The target was a rubrerythrin diiron-binding domain-containing protein from Eubacteriales. Its binding site was a largely hydrophobic helical surface, bordered by an N-terminal loop and by an aromatic-rich stretch of strand and loop.

The target sequence was: MCESQEKYQYVDEAPYPPVQVCGRNQDYAIAILGNIGACNSEMSAIALYFYNSIILGESYEEVGRIFHKISMVEMHHLNIFGRLSEMLGAEPRLWSVNRGRFTYWTPKCNNYPRKIDSLLKNAYKGELDAIDKYTKQLSWIEDEHIRANLERIILDEKCHLKIFESLYEKYCE

We began with a 65-residue, three-helix minibinder: MSEFFDEDFEAFFEEFKEALKALPDDPDSPELADELLALVYRFYDRLTAYLGSSTEGFNKWINEN

In silico complex, binder last:
Amino acid sequence: MCESQEKYQYVDEAPYPPVQVCGRNQDYAIAILGNIGACNSEMSAIALYFYNSIILGESYEEVGRIFHKISMVEMHHLNIFGRLSEMLGAEPRLWSVNRGRFTYWTPKCNNYPRKIDSLLKNAYKGELDAIDKYTKQLSWIEDEHIRANLERIILDEKCHLKIFESLYEKYCE
Amino acid sequence: MSEFFDEDFEAFFEEFKEALKALPDDPDSPELADELLALVYRFYDRLTAYLGSSTEGFNKWINEN
Repeated sequence: MCESQEKYQYVDEAPYPPVQVCGRNQDYAIAILGNIGACNSEMSAIALYFYNSIILGESYEEVGRIFHKISMVEMHHLNIFGRLSEMLGAEPRLWSVNRGRFTYWTPKCNNYPRKIDSLLKNAYKGELDAIDKYTKQLSWIEDEHIRANLERIILDEKCHLKIFESLYEKYCE
Repeated sequence: MSEFFDEDFEAFFEEFKEALKALPDDPDSPELADELLALVYRFYDRLTAYLGSSTEGFNKWINEN
């Protein structure tokens, strides 16, 4: 590790809890499936951050690498939600339930800005929207295992907020 | 990419990029969604296997590199 470089925290230090559920539950399955394949979802974050890593990779190499690493964290979250959804009784495909119908995820869920200030603002808003969504799920989901996983994932999203704030200050102010 | 990935992972990454190019190009197709998810899981599974097979190995690596 280079001691002279700024070090970012991409994931919280707390261990991830076991991926478990108390039992099958259709309402929980629908909610958690939406974390995989709705427009506000881990898949949208993965796609956006991978795109950002490419767009910024030559002009802002540090920021591009950071987005690439954050996209990998979001893949870990996708895996957790996929396993939870399957245990809850849903098929963990890239879809969500809207008014009783499955809707497949589409890349049209994202905006794809090209300038660093817009990319960072867009990513920051996405992290806030994810935290808000998971916090709302915590308001009514009672399964202790699902709750522990949501709380732990929120900690990672807060790490990402701090990263994006620091990058915005460094490159855009 | 980082030099901490070996030749076998780099070869896999090139395969992954070629598979992305082969995805259906209709953004609304169910086939695109299904194939993309499968590719993401292939990448994730390969990465975690490379880093020592546990999410703890991944998490330690991600913060240290």

Every structure and binding effect we will consider was computed, and none was measured.

At the start, the binder's second helix lay across target residues M43, M72, M75 and L94, while its third helix reached target Y10, V11 and K69. Each variant was made from the best design so far, which I will call the template, and compared with it.

## P24F

Binder P24, in the first helix, had no consistent contact with the target. Replacing it with phenylalanine was predicted to strengthen binding greatly, and this variant became the template. The new ring rested against target P107 and Y112, while binder F13 picked up target M72 and M75. A large hydrophobic side chain probably covered surface that proline could not reach.

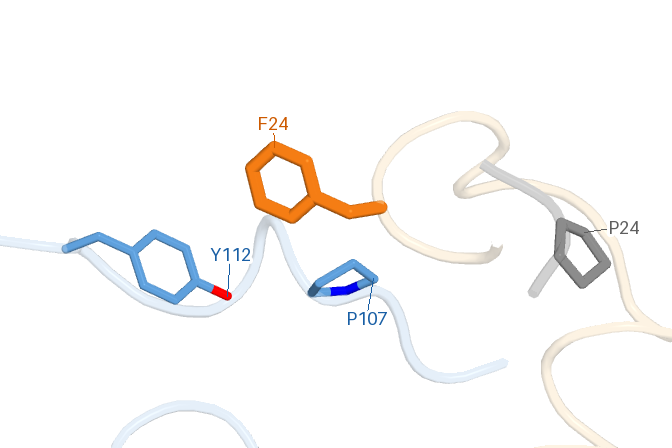
P24F is shown near target P107 and Y112, with the old binder laid onto the new pose, the old side chain gray, the new one orange and target residues blue. The close-ups each come from a single predicted structure, whose polar contacts are dashed; the text goes by what most predictions agree on, which may be fewer bonds.

## I62W

In the third helix, binder I62 nestled among target Y10, V11, K69, M72 and V73, with a backbone hydrogen bond to K69. With tryptophan there, predicted binding was sharply reduced. W62 kept V11, M72 and V73 but lost Y10 and K69, hydrogen bond included. The broad indole ring apparently could not settle where the branched isoleucine had.

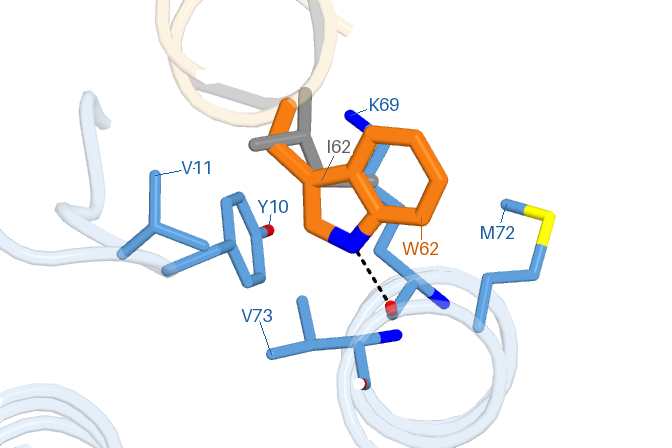
I62W is shown among target Y10, V11, K69, M72 and V73.

## F43W

Binder F43, in the second helix, lay against target M72 and M75. Enlarging it to tryptophan was predicted to be neutral, so the template kept phenylalanine. W43 touched only M75, and the first helix traded some contacts for others. Flexible methionines may have accommodated the larger ring without offering it anything extra.

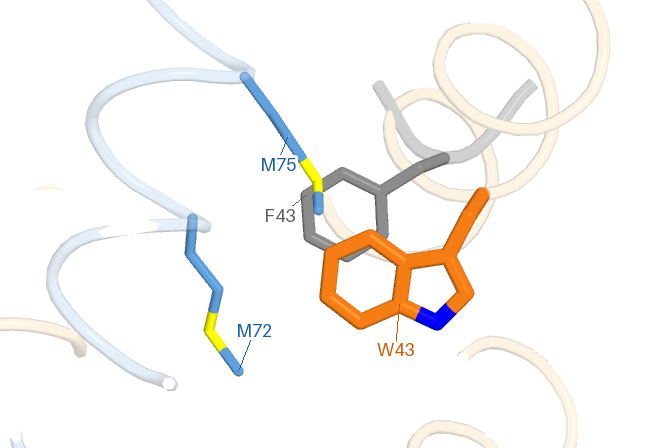
F43W is shown beside target M72 and M75.

## D34Q/I62V

This variant altered binder D34, which formed a salt bridge with target R93, and binder I62, whose partners included target Y10, V11 and K69. Predicted binding was unchanged, and neither replacement was kept. Q34 gave up the salt bridge but lay against target R93 and Y104 and hydrogen-bonded to the backbone of L94. V62 retained only Y10 and the backbone bond to K69. Each may have preserved what mattered most, or a gain may have masked a loss.

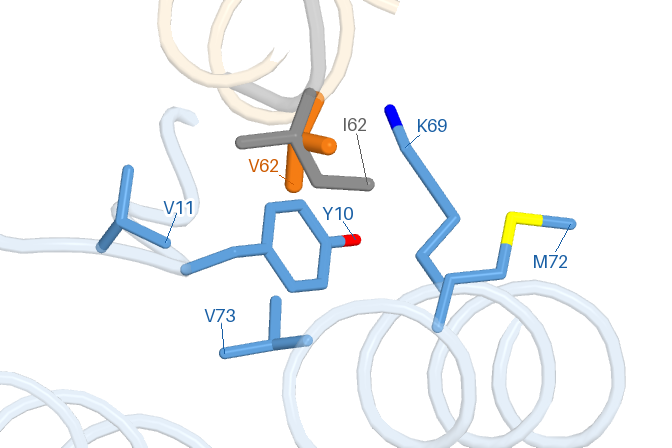
I62V is shown with target Y10, V11, K69, M72 and V73.

## F16V/A33V

Here valine replaced both binder F16, which touched target I46, F50 and M75, and binder A33, which touched target L94. The pair was predicted to be strongly deleterious. V16 reached only F50, while V33 kept L94 and added target Y104. Removing the large ring from a hydrophobic patch seems the likelier cause, although the two effects were not separated.

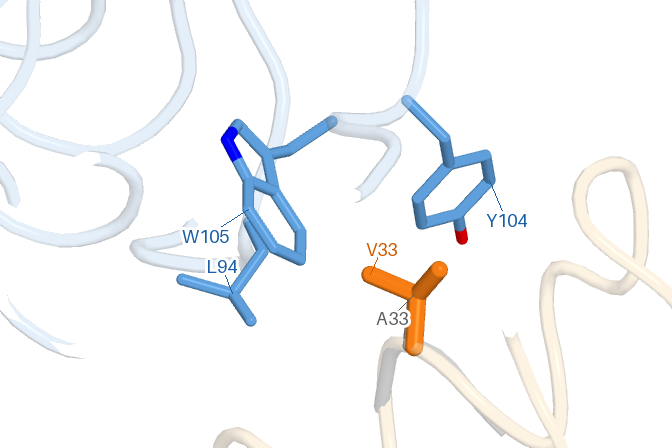
A33V is shown near target L94, Y104 and W105.

## D34N

Binder D34, the salt-bridge partner of target R93, next became asparagine, which has a similar shape but no charge. This was predicted to weaken binding. N34 left R93 for target Y104, touching it and forming a hydrogen bond. The longer glutamine had stayed against R93, so contact with that arginine may have mattered more than the charge itself.

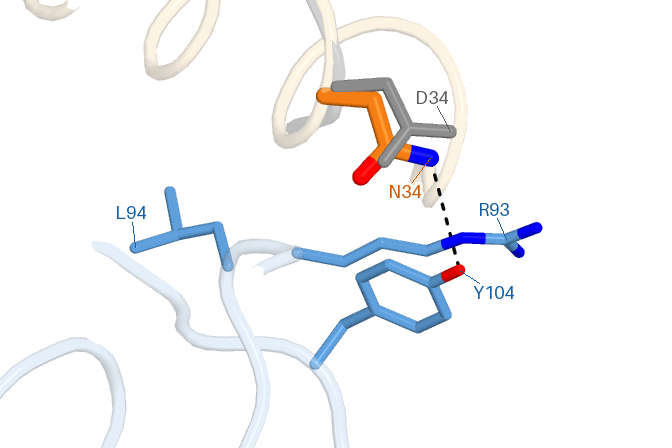
D34N is shown with target R93, L94 and Y104.

## D34Y

The same binder aspartate, paired with target R93 in the template, was then replaced by tyrosine. Predicted binding was greatly reduced. The variant could not be placed on the target with confidence, so its contacts are unknown. Plausibly, a bulky, uncharged ring could neither pair with the arginine nor fit beside it.

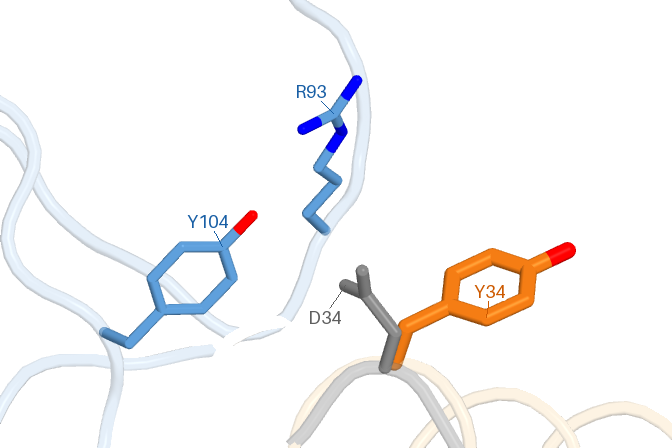
D34Y is shown with target R93 and Y104.

## F16H

Binder F16, lying against target I46, F50 and M75, was changed to histidine. This replacement was predicted to diminish binding severely, and no reliable bound arrangement emerged. Histidine keeps a ring but is smaller and more polar. Together with the valine variant, this suggests that the patch called for both bulk and hydrophobicity.

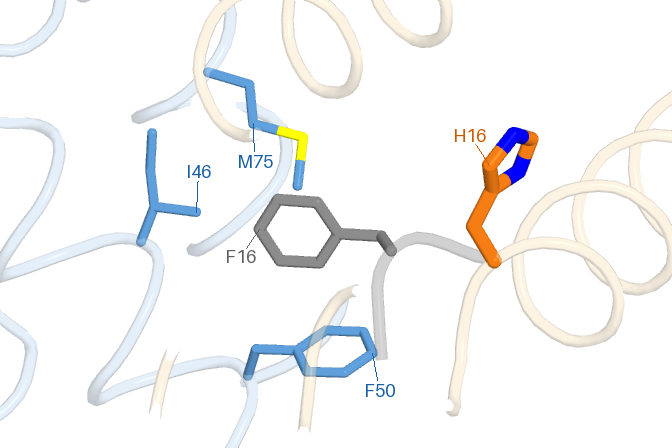
F16H is shown near target I46, F50 and M75, with the variant laid onto the earlier design's pose.

## F5L/V40I

Binder F5 sat in a loop with no lasting target contact, while binder V40, in the second helix, met target M75 and L78. Replacing them with leucine and isoleucine left predicted binding unchanged, and the template stood. L5 found no steady partner either. I40 added target M43, but binder F13 lost target M75 and binder I62 lost target Y10, which perhaps offset the gain.

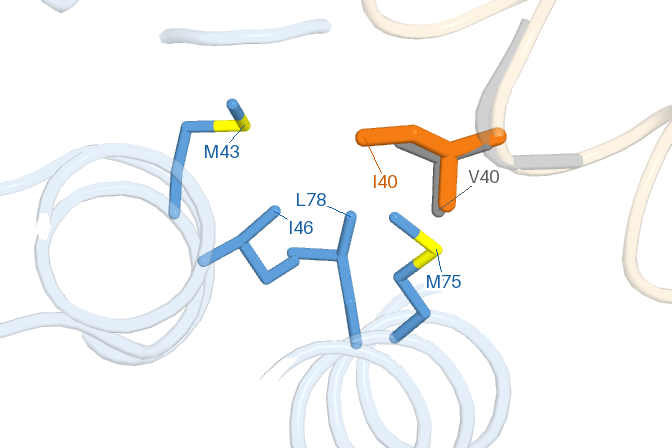
V40I is shown among target M43, I46, M75 and L78.

## N59V

In the third helix, binder N59 touched target V11 and hydrogen-bonded to the backbone of target A14. Valine here was predicted to boost binding, and it joined P24F in the template. V59 lost the hydrogen bond but settled against target V11 and Y16. A hydrogen bond near the surface competes with water, so nonpolar packing against this loop was probably worth more.

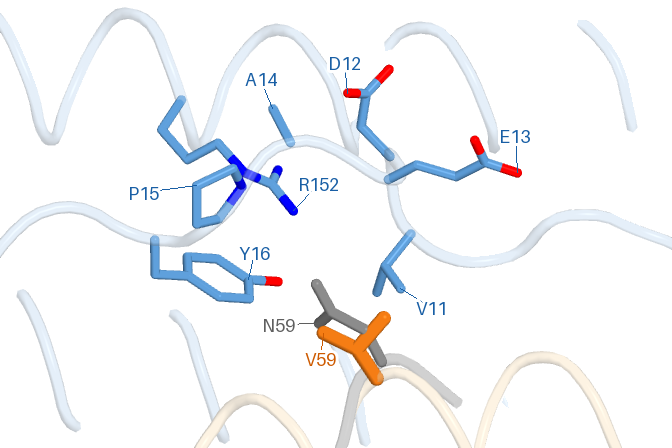
N59V is shown beside target residues including V11, A14 and Y16.

## F58M

Its neighbor, binder F58, rested on target V73 and H76. Exchanging it for methionine was predicted to be deleterious. M58 held on to H76 alone, and binder I62 lost its packing against target K69. A rigid, flat ring probably spanned V73 and H76 better than a flexible chain could.

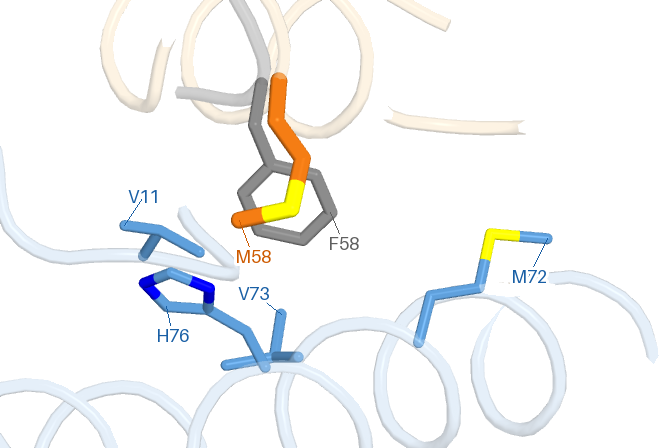
F58M is shown with target V11, M72, V73 and H76.

## L36F/F58A

This variant enlarged binder L36, which touched target L94 and W105, and trimmed binder F58, which touched target V73 and H76. It was predicted to weaken binding greatly, and the modelled complex was too uncertain to interpret. Losing the ring at 58 probably contributed, given the methionine result, but crowding at 36 may have done so too.

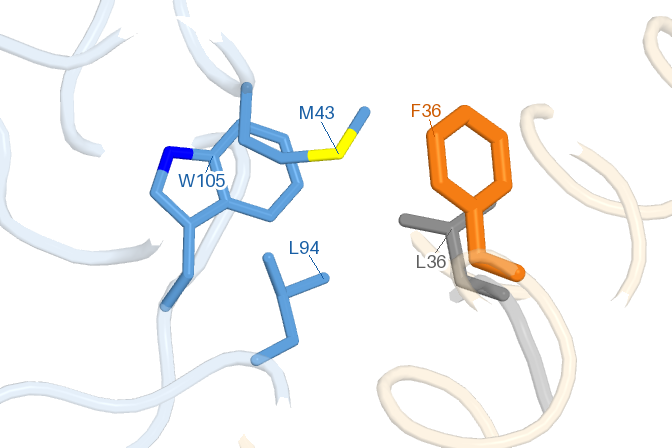
L36F is shown near target M43, L94 and W105.

## I62H/E64H

Histidine replaced both binder I62, then in contact with target Y10, V11, K69 and V73, and binder E64, which only grazed target K7. Predicted binding was markedly reduced. H64 remained just as peripheral, while H62 met target V11, M72 and V73 but lost Y10 and K69. Tryptophan had shown the same pattern, which points to position 62 without proving it responsible.

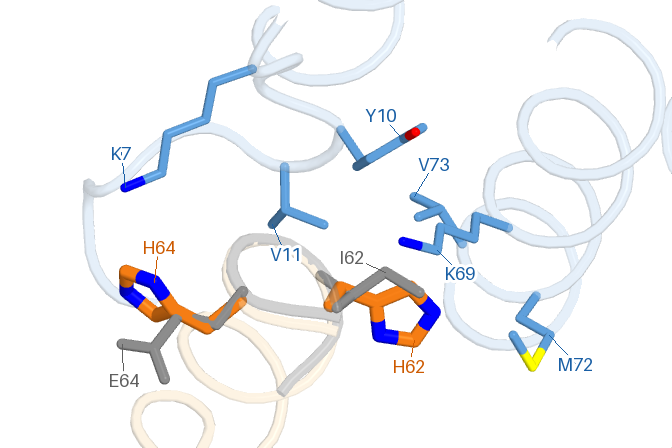
I62H/E64H is shown with target K7, Y10, V11, K69, M72 and V73.

## F13E

Binder F13, in the first helix, lay against target F50 and H68 in this template. Replacing it with glutamate was predicted to be neutral, and the change was not carried forward. The glutamate kept F50 but lost H68, while binder K17 gained target I54. Position 13 was probably exposed enough for a charge to remain in water.

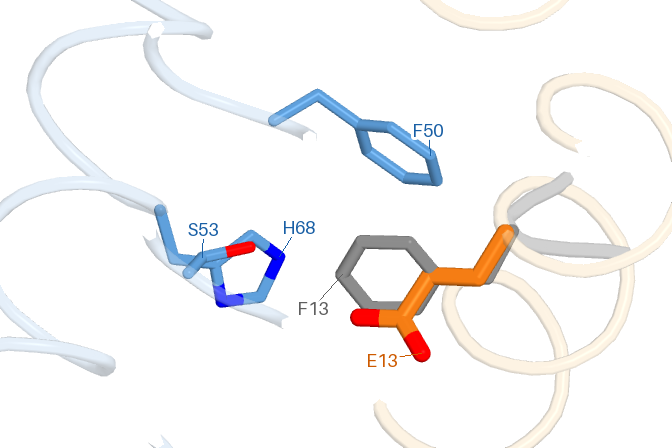
F13E is shown beside target F50, S53 and H68.

## K17F/A33E

Binder K17, which touched target F50, became phenylalanine, and binder A33, tucked against target L94 and Y104, became glutamate. Together they were predicted to diminish binding. F17 found no partner beyond F50, and E33 kept Y104 but lost L94. A long, charged side chain may have suited that nonpolar spot poorly, although neither replacement was tested alone.

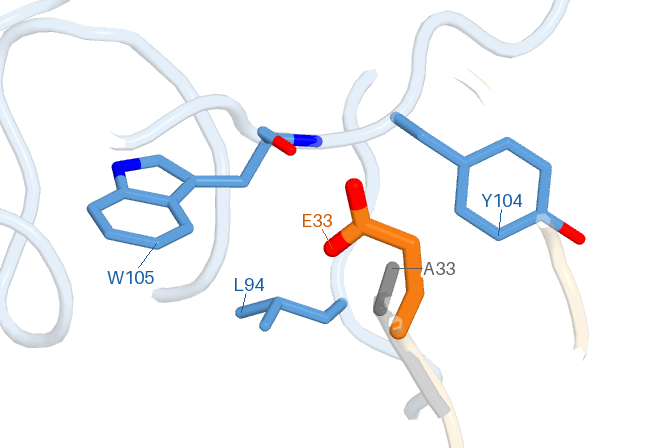
A33E is shown near target L94, Y104 and W105.

## F12W/K17G

In the first helix, binder F12 touched target M75 and binder K17 touched target F50. Changing them to tryptophan and glycine was predicted to be beneficial, and both entered the template. W12 stayed on M75, G17 merely brushed F50, and binder F16 exchanged target A47 for M43. The larger ring may have covered the methionine better, but the contacts do not clearly explain the gain, and neither replacement can be credited alone.

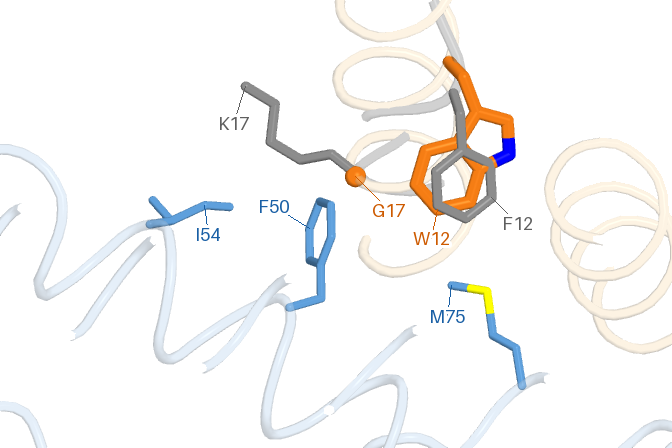
F12W/K17G is shown with target F50, I54 and M75.

## Y44H/T55D

Binder Y44 lay against target M75, H76 and N79 and hydrogen-bonded to H76, while binder T55 touched target Y16. With histidine and aspartate in their places, predicted binding was unchanged, so neither was adopted. H44 reproduced the tyrosine's contacts, and D55 kept Y16 while adding a hydrogen bond to H76. That bond may only have repaid the cost of taking water away from the aspartate.

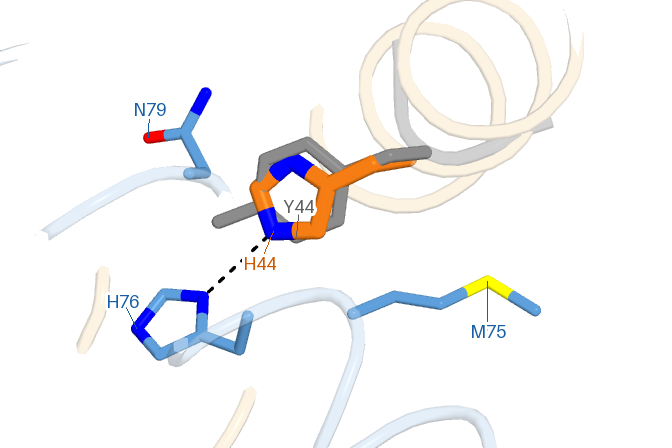
Y44H is shown beside target M75, H76 and N79.

## L37Q

Binder L37, in the second helix, leaned on target R93 and L94. Glutamine there was predicted to weaken binding. Q37 kept both partners and added a hydrogen bond to the backbone of target P92, but binder I62 lost its backbone bond to target K69 and binder L20 lost target F50. Burying a polar amide in place of leucine probably cost more than the new bond returned.

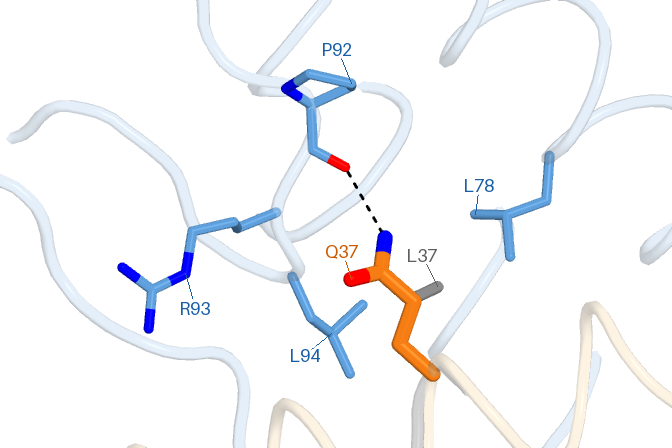
L37Q is shown with target L78, P92, R93 and L94.

## What the target wants

The best design carried F12W/K17G/P24F/N59V, and its predicted binding was greatly improved over the start, with a confidently modelled interface.

Its sequence was: MSEFFDEDFEAWFEEFGEALKALFDDPDSPELADELLALVYRFYDRLTAYLGSSTEGFVKWINEN

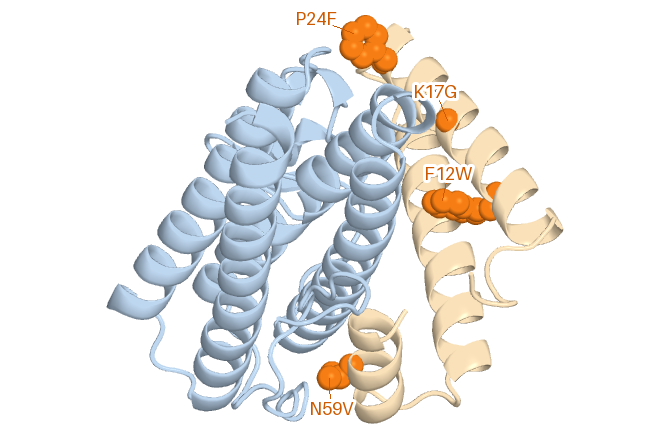
The whole final complex is shown with the target pale blue, the binder pale orange and the side chains that differ from the start as orange spheres.

The predictions favored a broad hydrophobic interface. At its center, binder W12, F16, L36, V40, F43 and Y44 covered the surface around target M43, F50, M72 and M75. Position 16 did best with phenylalanine, whereas position 43 also accepted tryptophan. W12 and G17 were favored as a pair.

On one flank, the predictions favored a large hydrophobic ring at binder position 24, against target P107, which gave the largest predicted gain. They also preferred leucine at 37 and a residue at 34 that stayed in touch with target R93, such as aspartate. On the other flank, they favored phenylalanine at 58, valine at 59 against target V11 and Y16, and a branched aliphatic residue at 62 that kept hold of target Y10 and K69.

The predictions argued against polar replacements at binder positions 16 and 37, asparagine or tyrosine at 34, rings at 62 and, less certainly, larger residues at 33 and 36. Glutamate at 13 was tolerated, as were histidine at 44 and aspartate at 55 together. No variant that added a hydrogen bond at a replaced residue improved predicted binding, so well-fitted nonpolar contact looked the better route on this surface.